# Design review: a minibinder against ThiS

The target was the thiamine biosynthesis protein ThiS from Pseudomonadota: MANVVCAQRLGDVGPLEPATYRGETVRDVLDAAAVDYPRLKNYVLDDQGRVRKHVAIFVGGSMQPRETVLDTVLGDADDLYIMQALSGG

The starting design was a 67-residue helical minibinder: MSIVEKLAIYLKKRMKKLKKRIKKKGLHSDQFDVLVMIFKKAVKNPNASEKDYKNILKSLKAIEAEV

The site centred on a largely hydrophobic strand surface formed by target F58, Y81 and M83, bordered by target D79 and the target's loop residues G61, S62, M63 and L86. The binder's second helix laid Q31, V34, L35, M37 and I38 across this surface, with D30 against target A7 and M83, and K41 in a salt bridge with target D79. From the third helix, S59 hydrogen-bonded to the backbone of target M63.

All structures and outcomes here are model predictions, and none has been tested experimentally. Each trial changed the best design so far, called the incumbent. Residues belong to the binder unless marked as the target's.

## 1. L35V+M37V+N55F

In silico, the L35V+M37V+N55F variant's affinity declined relative to the starting design, which remained the incumbent. L35 had rested on target F58, M37 on target Y81 and N55 on target S62. The variant could not be placed reliably, so its contacts were unknown. Two shorter, β-branched valines may have thinned the packing and weakened the second helix, or phenylalanine may have crowded the target loop.

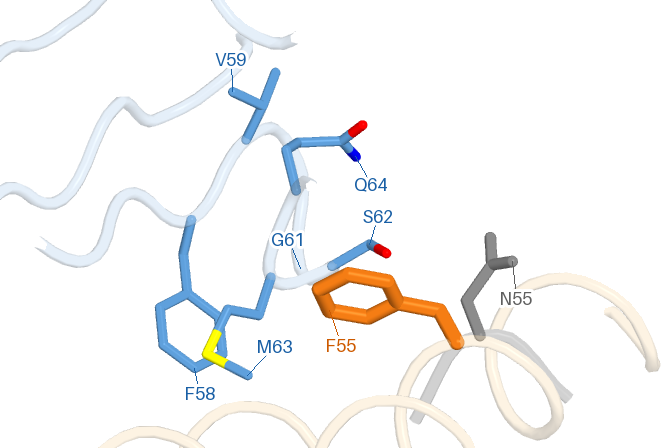
N55F overlaid on the earlier pose near target G61, S62 and M63, with the old side chain gray, the new one orange and target residues blue. Only one of the repeated predictions is pictured each time, with dashes for its possible hydrogen bonds; the text goes by what most predictions agree on, which may be fewer bonds.

## 2. Q31P+M37L

Predicted affinity after Q31P+M37L improved, and the variant became the incumbent. Q31 had spread over target A56, F58, M63, M83, A85 and L86, hydrogen-bonding to the backbone of the last. P31 kept only target M83 and L86, and L37 lost the hold that methionine had on target Y81. Nearby, however, H28 gained packing against target Q84 and hydrogen bonds to the backbone of target Q84 and A85.

Proline is often well tolerated in a helix's first turn, and here it may have helped position the preceding loop. Its effect was not separated from that of M37L.

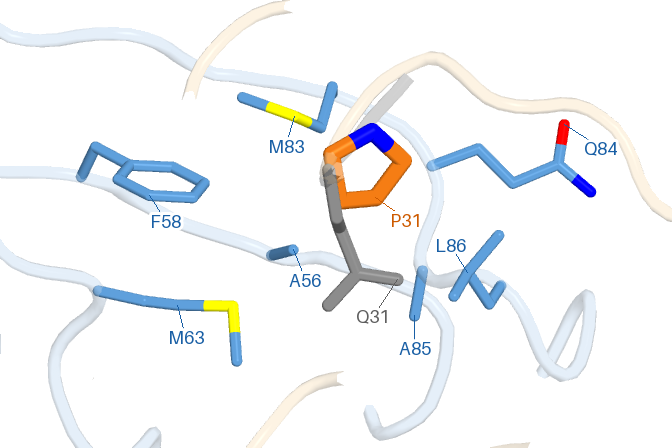
Q31P with target F58, M83, Q84, A85 and L86.

## 3. V34L+E66N

Modelled binding strength for V34L+E66N was far lower than for the incumbent, and the pair was dropped. V34 had nestled among target F58, Y81 and M83, while E66, in the third helix, had touched target L86 and hydrogen-bonded to its backbone. No dependable complex emerged for the variant. Leucine may have been too large for the central hollow, or asparagine too short to reach the target loop.

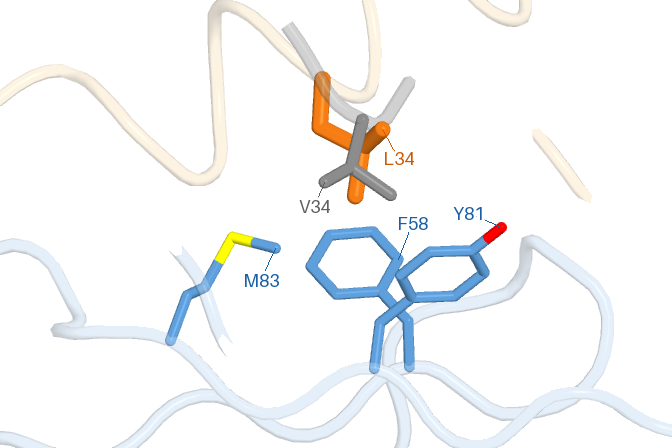
V34L with target F58, Y81 and M83.

## 4. S29M+S59I

S29M+S59I was predicted to be detrimental to binding, so the incumbent stood. The loop residue S29 had only grazed target L86, whereas S59 had hydrogen-bonded to the backbone of target M63. The variant's placement was uncertain. Isoleucine adds bulk and has no hydroxyl for that bond, making it a plausible cause, although S29M could have contributed.

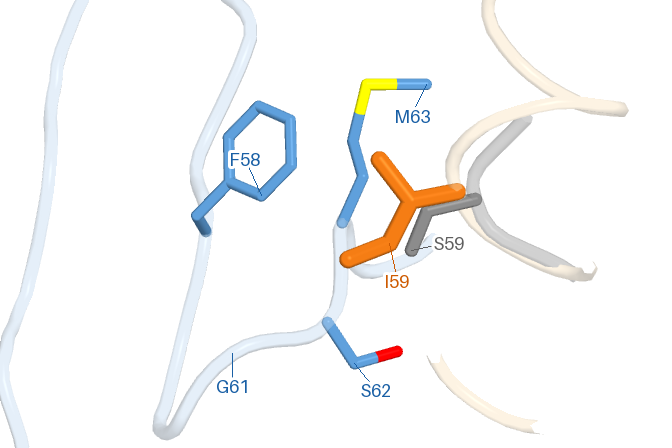
S59I overlaid on the earlier pose near target F58, G61, S62 and M63.

## 5. L18F+H28N+E66Q

In the model, L18F+H28N+E66Q rendered the binder less sticky toward the target, and it was set aside. H28 had lain against target R9, Q84 and L86 while bonding to the target backbone, and E66 had held target L86. L18, in the first helix, had no lasting target contact. Asparagine may have been a poor substitute for a ring that both packed and hydrogen-bonded, but with three changes and no trustworthy pose, the cause stayed open.

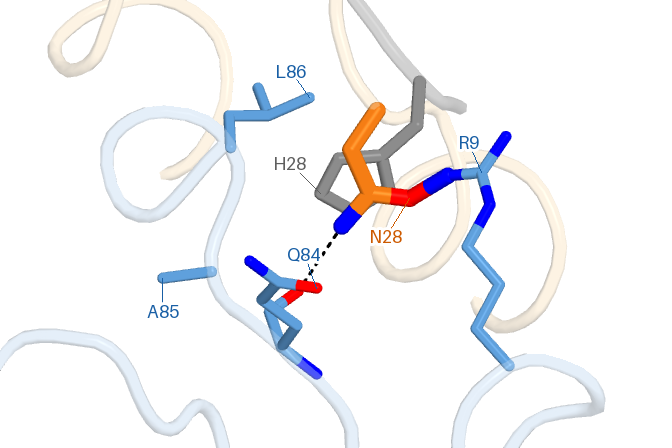
H28N with target R9, Q84, A85 and L86.

## 6. V4K+I38A+E66Q

Variant V4K+I38A+E66Q showed a computed gain in affinity and became the incumbent. Position 4 stayed off the interface, and Q66 preserved the packing and backbone hydrogen bond at target L86. A38 kept contact with target G61 but gave up target F58, which P31 now reached. I63 lost its contact with target M63.

The smaller residue at 38 may have let the helix settle differently, though no change was isolated. Since E66Q also appeared in trial 5, it did not decide both outcomes by itself.

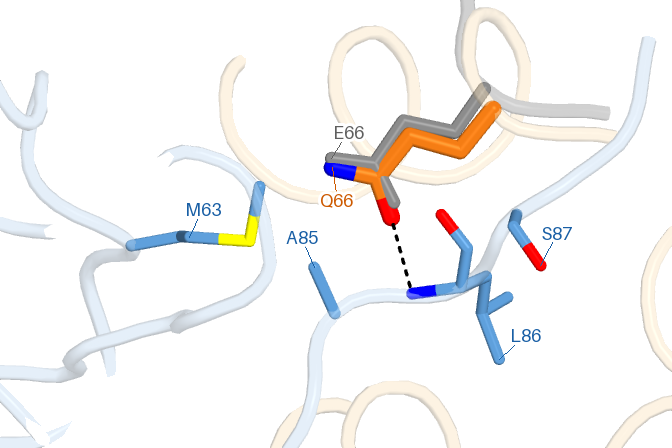
E66Q with target M63, A85, L86 and S87.

## 7. V67N

In silico, the V67N variant's affinity declined sharply, and valine was retained. This C-terminal residue had only brushed target L86, yet the variant had no convincing bound arrangement. A nonpolar side chain may have suited that neighbourhood or supported the binder's own packing. So light a contact did not explain the size of the loss.

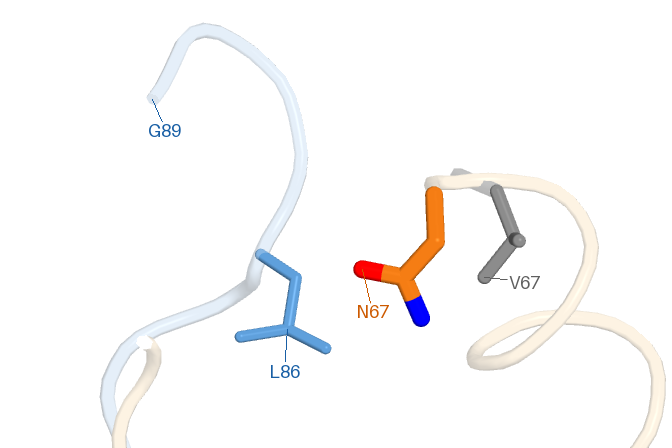
V67N with target L86 and G89.

## 8. K19D

Predicted affinity after K19D improved, and the change was carried forward. Neither residue made steady contact with the target from this first-helix position, so the interface offered no explanation. Reversing a charge in a lysine-rich stretch may have eased repulsion within the binder.

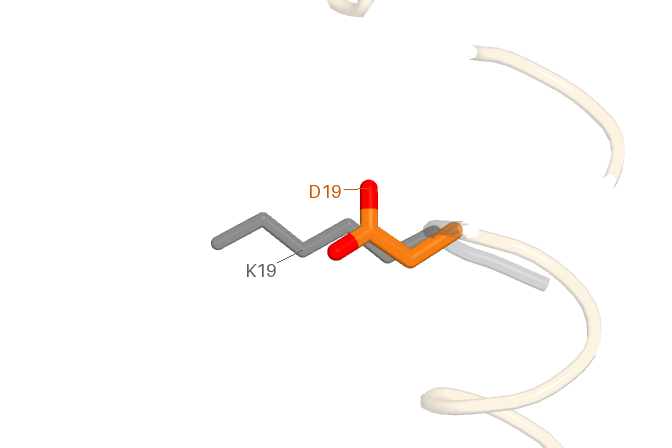
K19D, with no target residue close enough to be drawn.

## 9. D30F+Q66E

Computed binding strength for D30F+Q66E was far lower than for the incumbent, and neither change was kept. D30 had packed against target A7 and M83 and formed a salt bridge with target R9, while Q66 had bonded to the backbone of target L86. The variant could not be positioned with confidence. Loss of the salt bridge was the likelier cause, since phenylalanine cannot form one and earlier incumbents had carried E66.

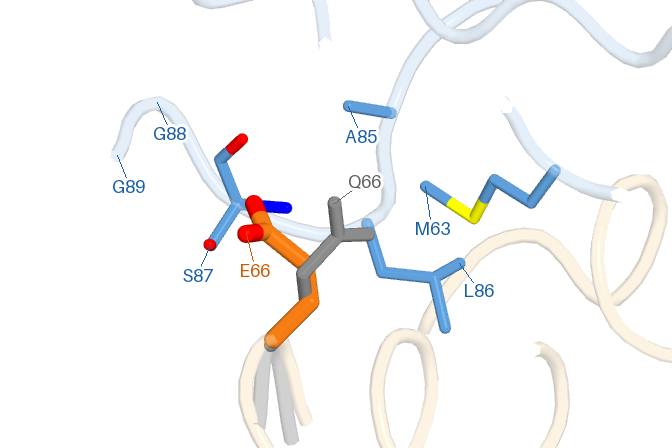
Q66E overlaid on the earlier pose near target M63, A85, L86 and S87.

## 10. A62Q

A62Q was predicted to be roughly neutral for binding, and the incumbent stayed. In the third helix, the longer glutamine turned a marginal touch on target M63 into real packing. K41 regained its salt bridge with target D79, while A38 lost contact with target G61. These shifts may have offset one another.

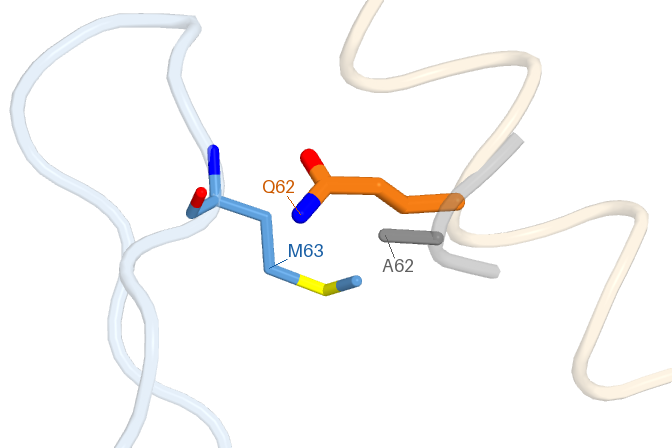
A62Q with target M63.

## 11. F32L+N55D

In the model, F32L+N55D made the binder stickier toward the target, and both changes were adopted. Position 32 had no steady target contact before or after. N55 had by now lost its contact, and D55 only skimmed target G61.

More happened elsewhere: L35 met target G61, L37 met target Y81, and K41 paired with target D79. Meanwhile I22 left target L86, A38 left target G61, and Q66 lost its backbone hydrogen bond. This suggested that the helices had reseated, perhaps around the smaller residue at 32, though either change could have been responsible.

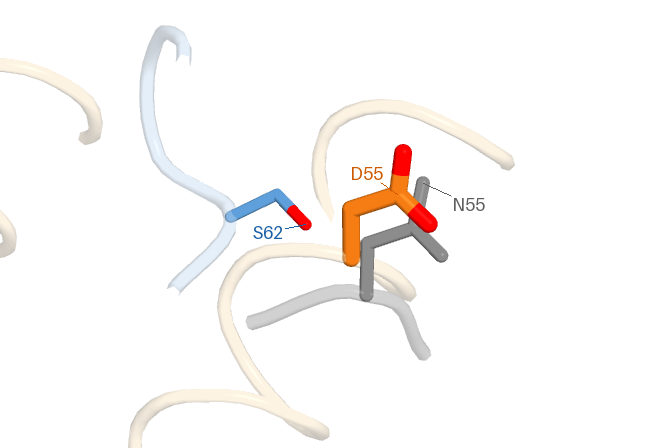
N55D with target S62.

## 12. P31L+V34E+V67D

Variant P31L+V34E+V67D showed a large computed loss in affinity and was discarded. P31 and V34 had together covered target F58, Y81, M83 and L86, and V67 had lightly touched target L86. No reliable pose remained. Burying glutamate in the hydrophobic centre would probably be costly, but the variant also removed the proline and altered position 67, already sensitive in trial 7.

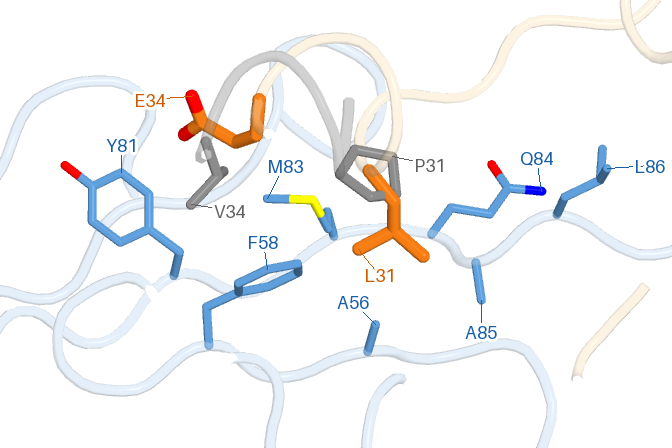
P31L+V34E with target F58, Y81, M83 and L86.

## 13. Y10E+I63L

In silico, the Y10E+I63L variant's affinity improved over the incumbent, which it replaced. I63 had been back against target M63, whereas L63 packed against target L86. Leucine's different branching and greater helix propensity may have suited this spot. Position 10 made no steady target contact in either form, but an indirect benefit from glutamate remained possible.

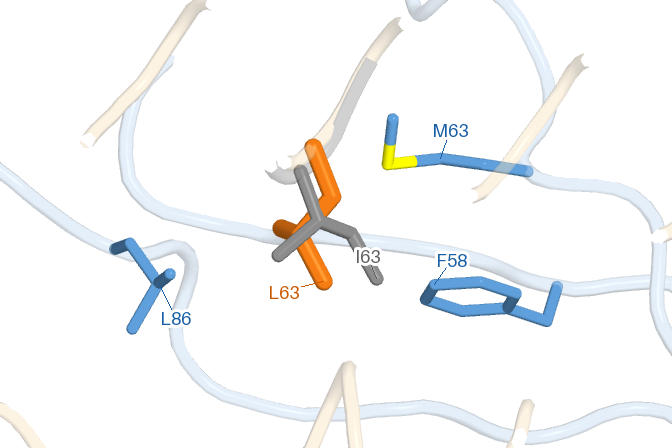
I63L with target F58, M63 and L86.

## 14. S59Y

Predicted affinity after S59Y was greatly reduced, so serine stayed. S59 had hydrogen-bonded to the backbone of target G61 and M63 and packed against the latter. The variant found no well-defined position on the target. Tyrosine has a hydroxyl too, but holds it at the far end of a bulky ring. Together with trial 4, this suggested that the target loop favored a small hydrogen-bonding partner at close range.

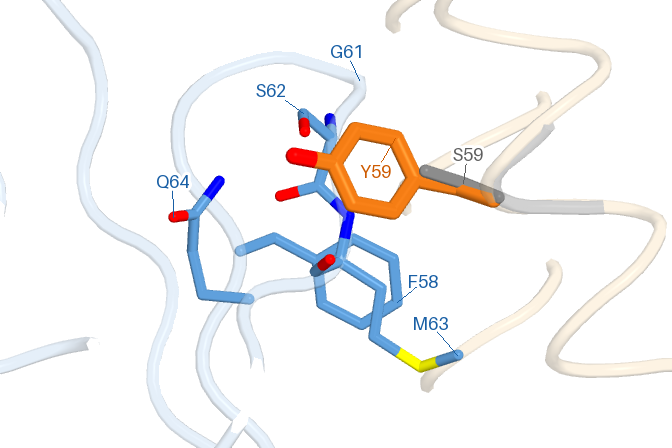
S59Y overlaid on the earlier pose near target F58, G61, S62 and M63.

## 15. P31Y

Modelled binding strength for P31Y was far lower than for the incumbent, and proline was kept. P31 had fitted against target F58, M83 and L86, while the variant's contacts could not be established. Tyrosine may have been too bulky or may have altered the start of the helix. That reading fitted the leucine variant of trial 12, and the original glutamine may have been accommodated through its flexibility and hydrogen bond.

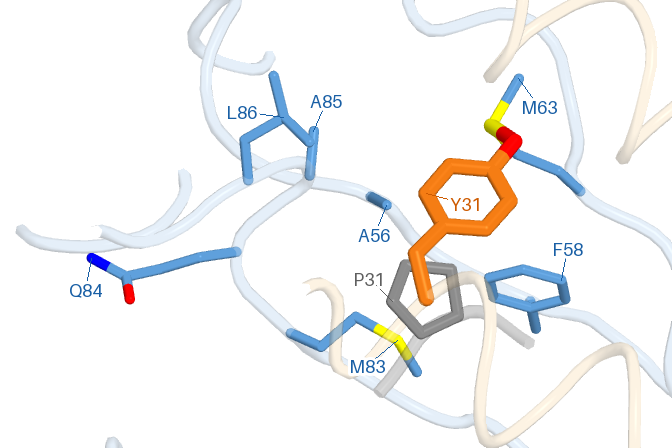
P31Y with target A56, F58, M63, M83 and L86.

## 16. L11A+A62Q

L11A+A62Q was predicted to be beneficial for binding, and the pair was adopted. Position 11, in the first helix, had no stable target contact either way, and Q62 again packed against target M63 where alanine had hardly reached. Because A62Q alone had been about neutral in trial 10, the gain may have come from L11A or from the changed background. The contacts did not distinguish these possibilities.

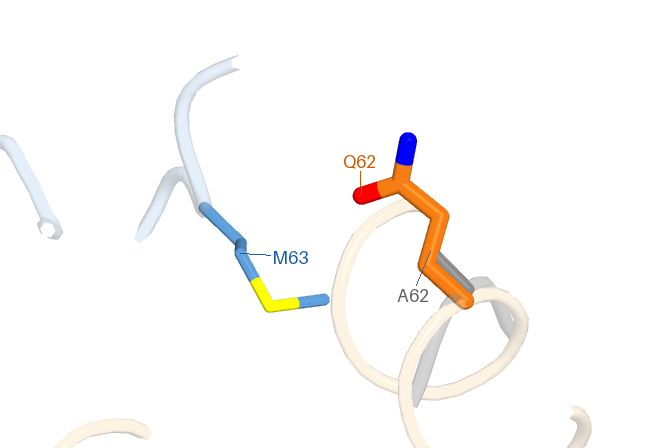
A62Q beside target M63.

## The best design and what the predictions favored

The design from trial 16 was the best overall, with a confidently modelled interface and far better predicted binding than the start. It carried V4K+Y10E+L11A+K19D+Q31P+F32L+M37L+I38A+N55D+A62Q+I63L+E66Q.

Its sequence was: MSIKEKLAIEAKKRMKKLDKRIKKKGLHSDPLDVLVLAFKKAVKNPNASEKDYKDILKSLKQLEAQV

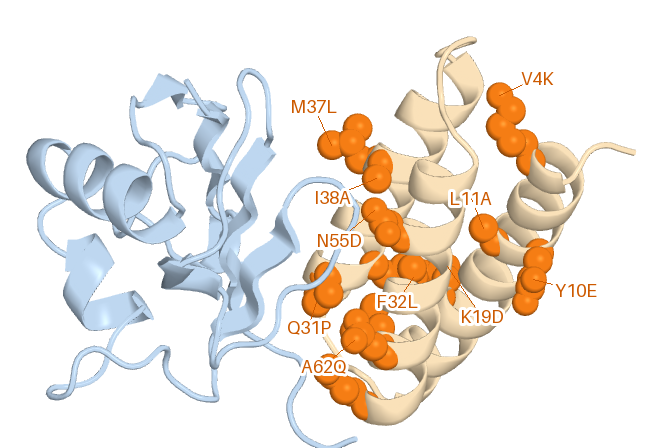
The final complex, with the target pale blue, the binder pale orange and side chains that differ from the start shown as orange spheres.

The predictions favored compact nonpolar residues at the centre, with P31 and V34 covering target F58, Y81, M83 and L86. Leucines extended that patch: L35 on target F58 and G61, L37 on target Y81, and L63 on target L86. Q62 added packing on target M63.

Around the rim, they favored polar groups matched to specific partners. H28 bonded to the backbone of target Q84 and A85, and the small S59 to that of target G61 and M63. Acidic D30 paired with target R9, and basic K41 with target D79. Away from the interface, aspartate was preferred to lysine at 19.

The clearest things to avoid, each tried alone, were tyrosine at 31 or 59 and asparagine at 67. With less certainty, because the changes came in combinations, the predictions also disfavored a larger or charged residue at 34 and the replacement of H28 or D30.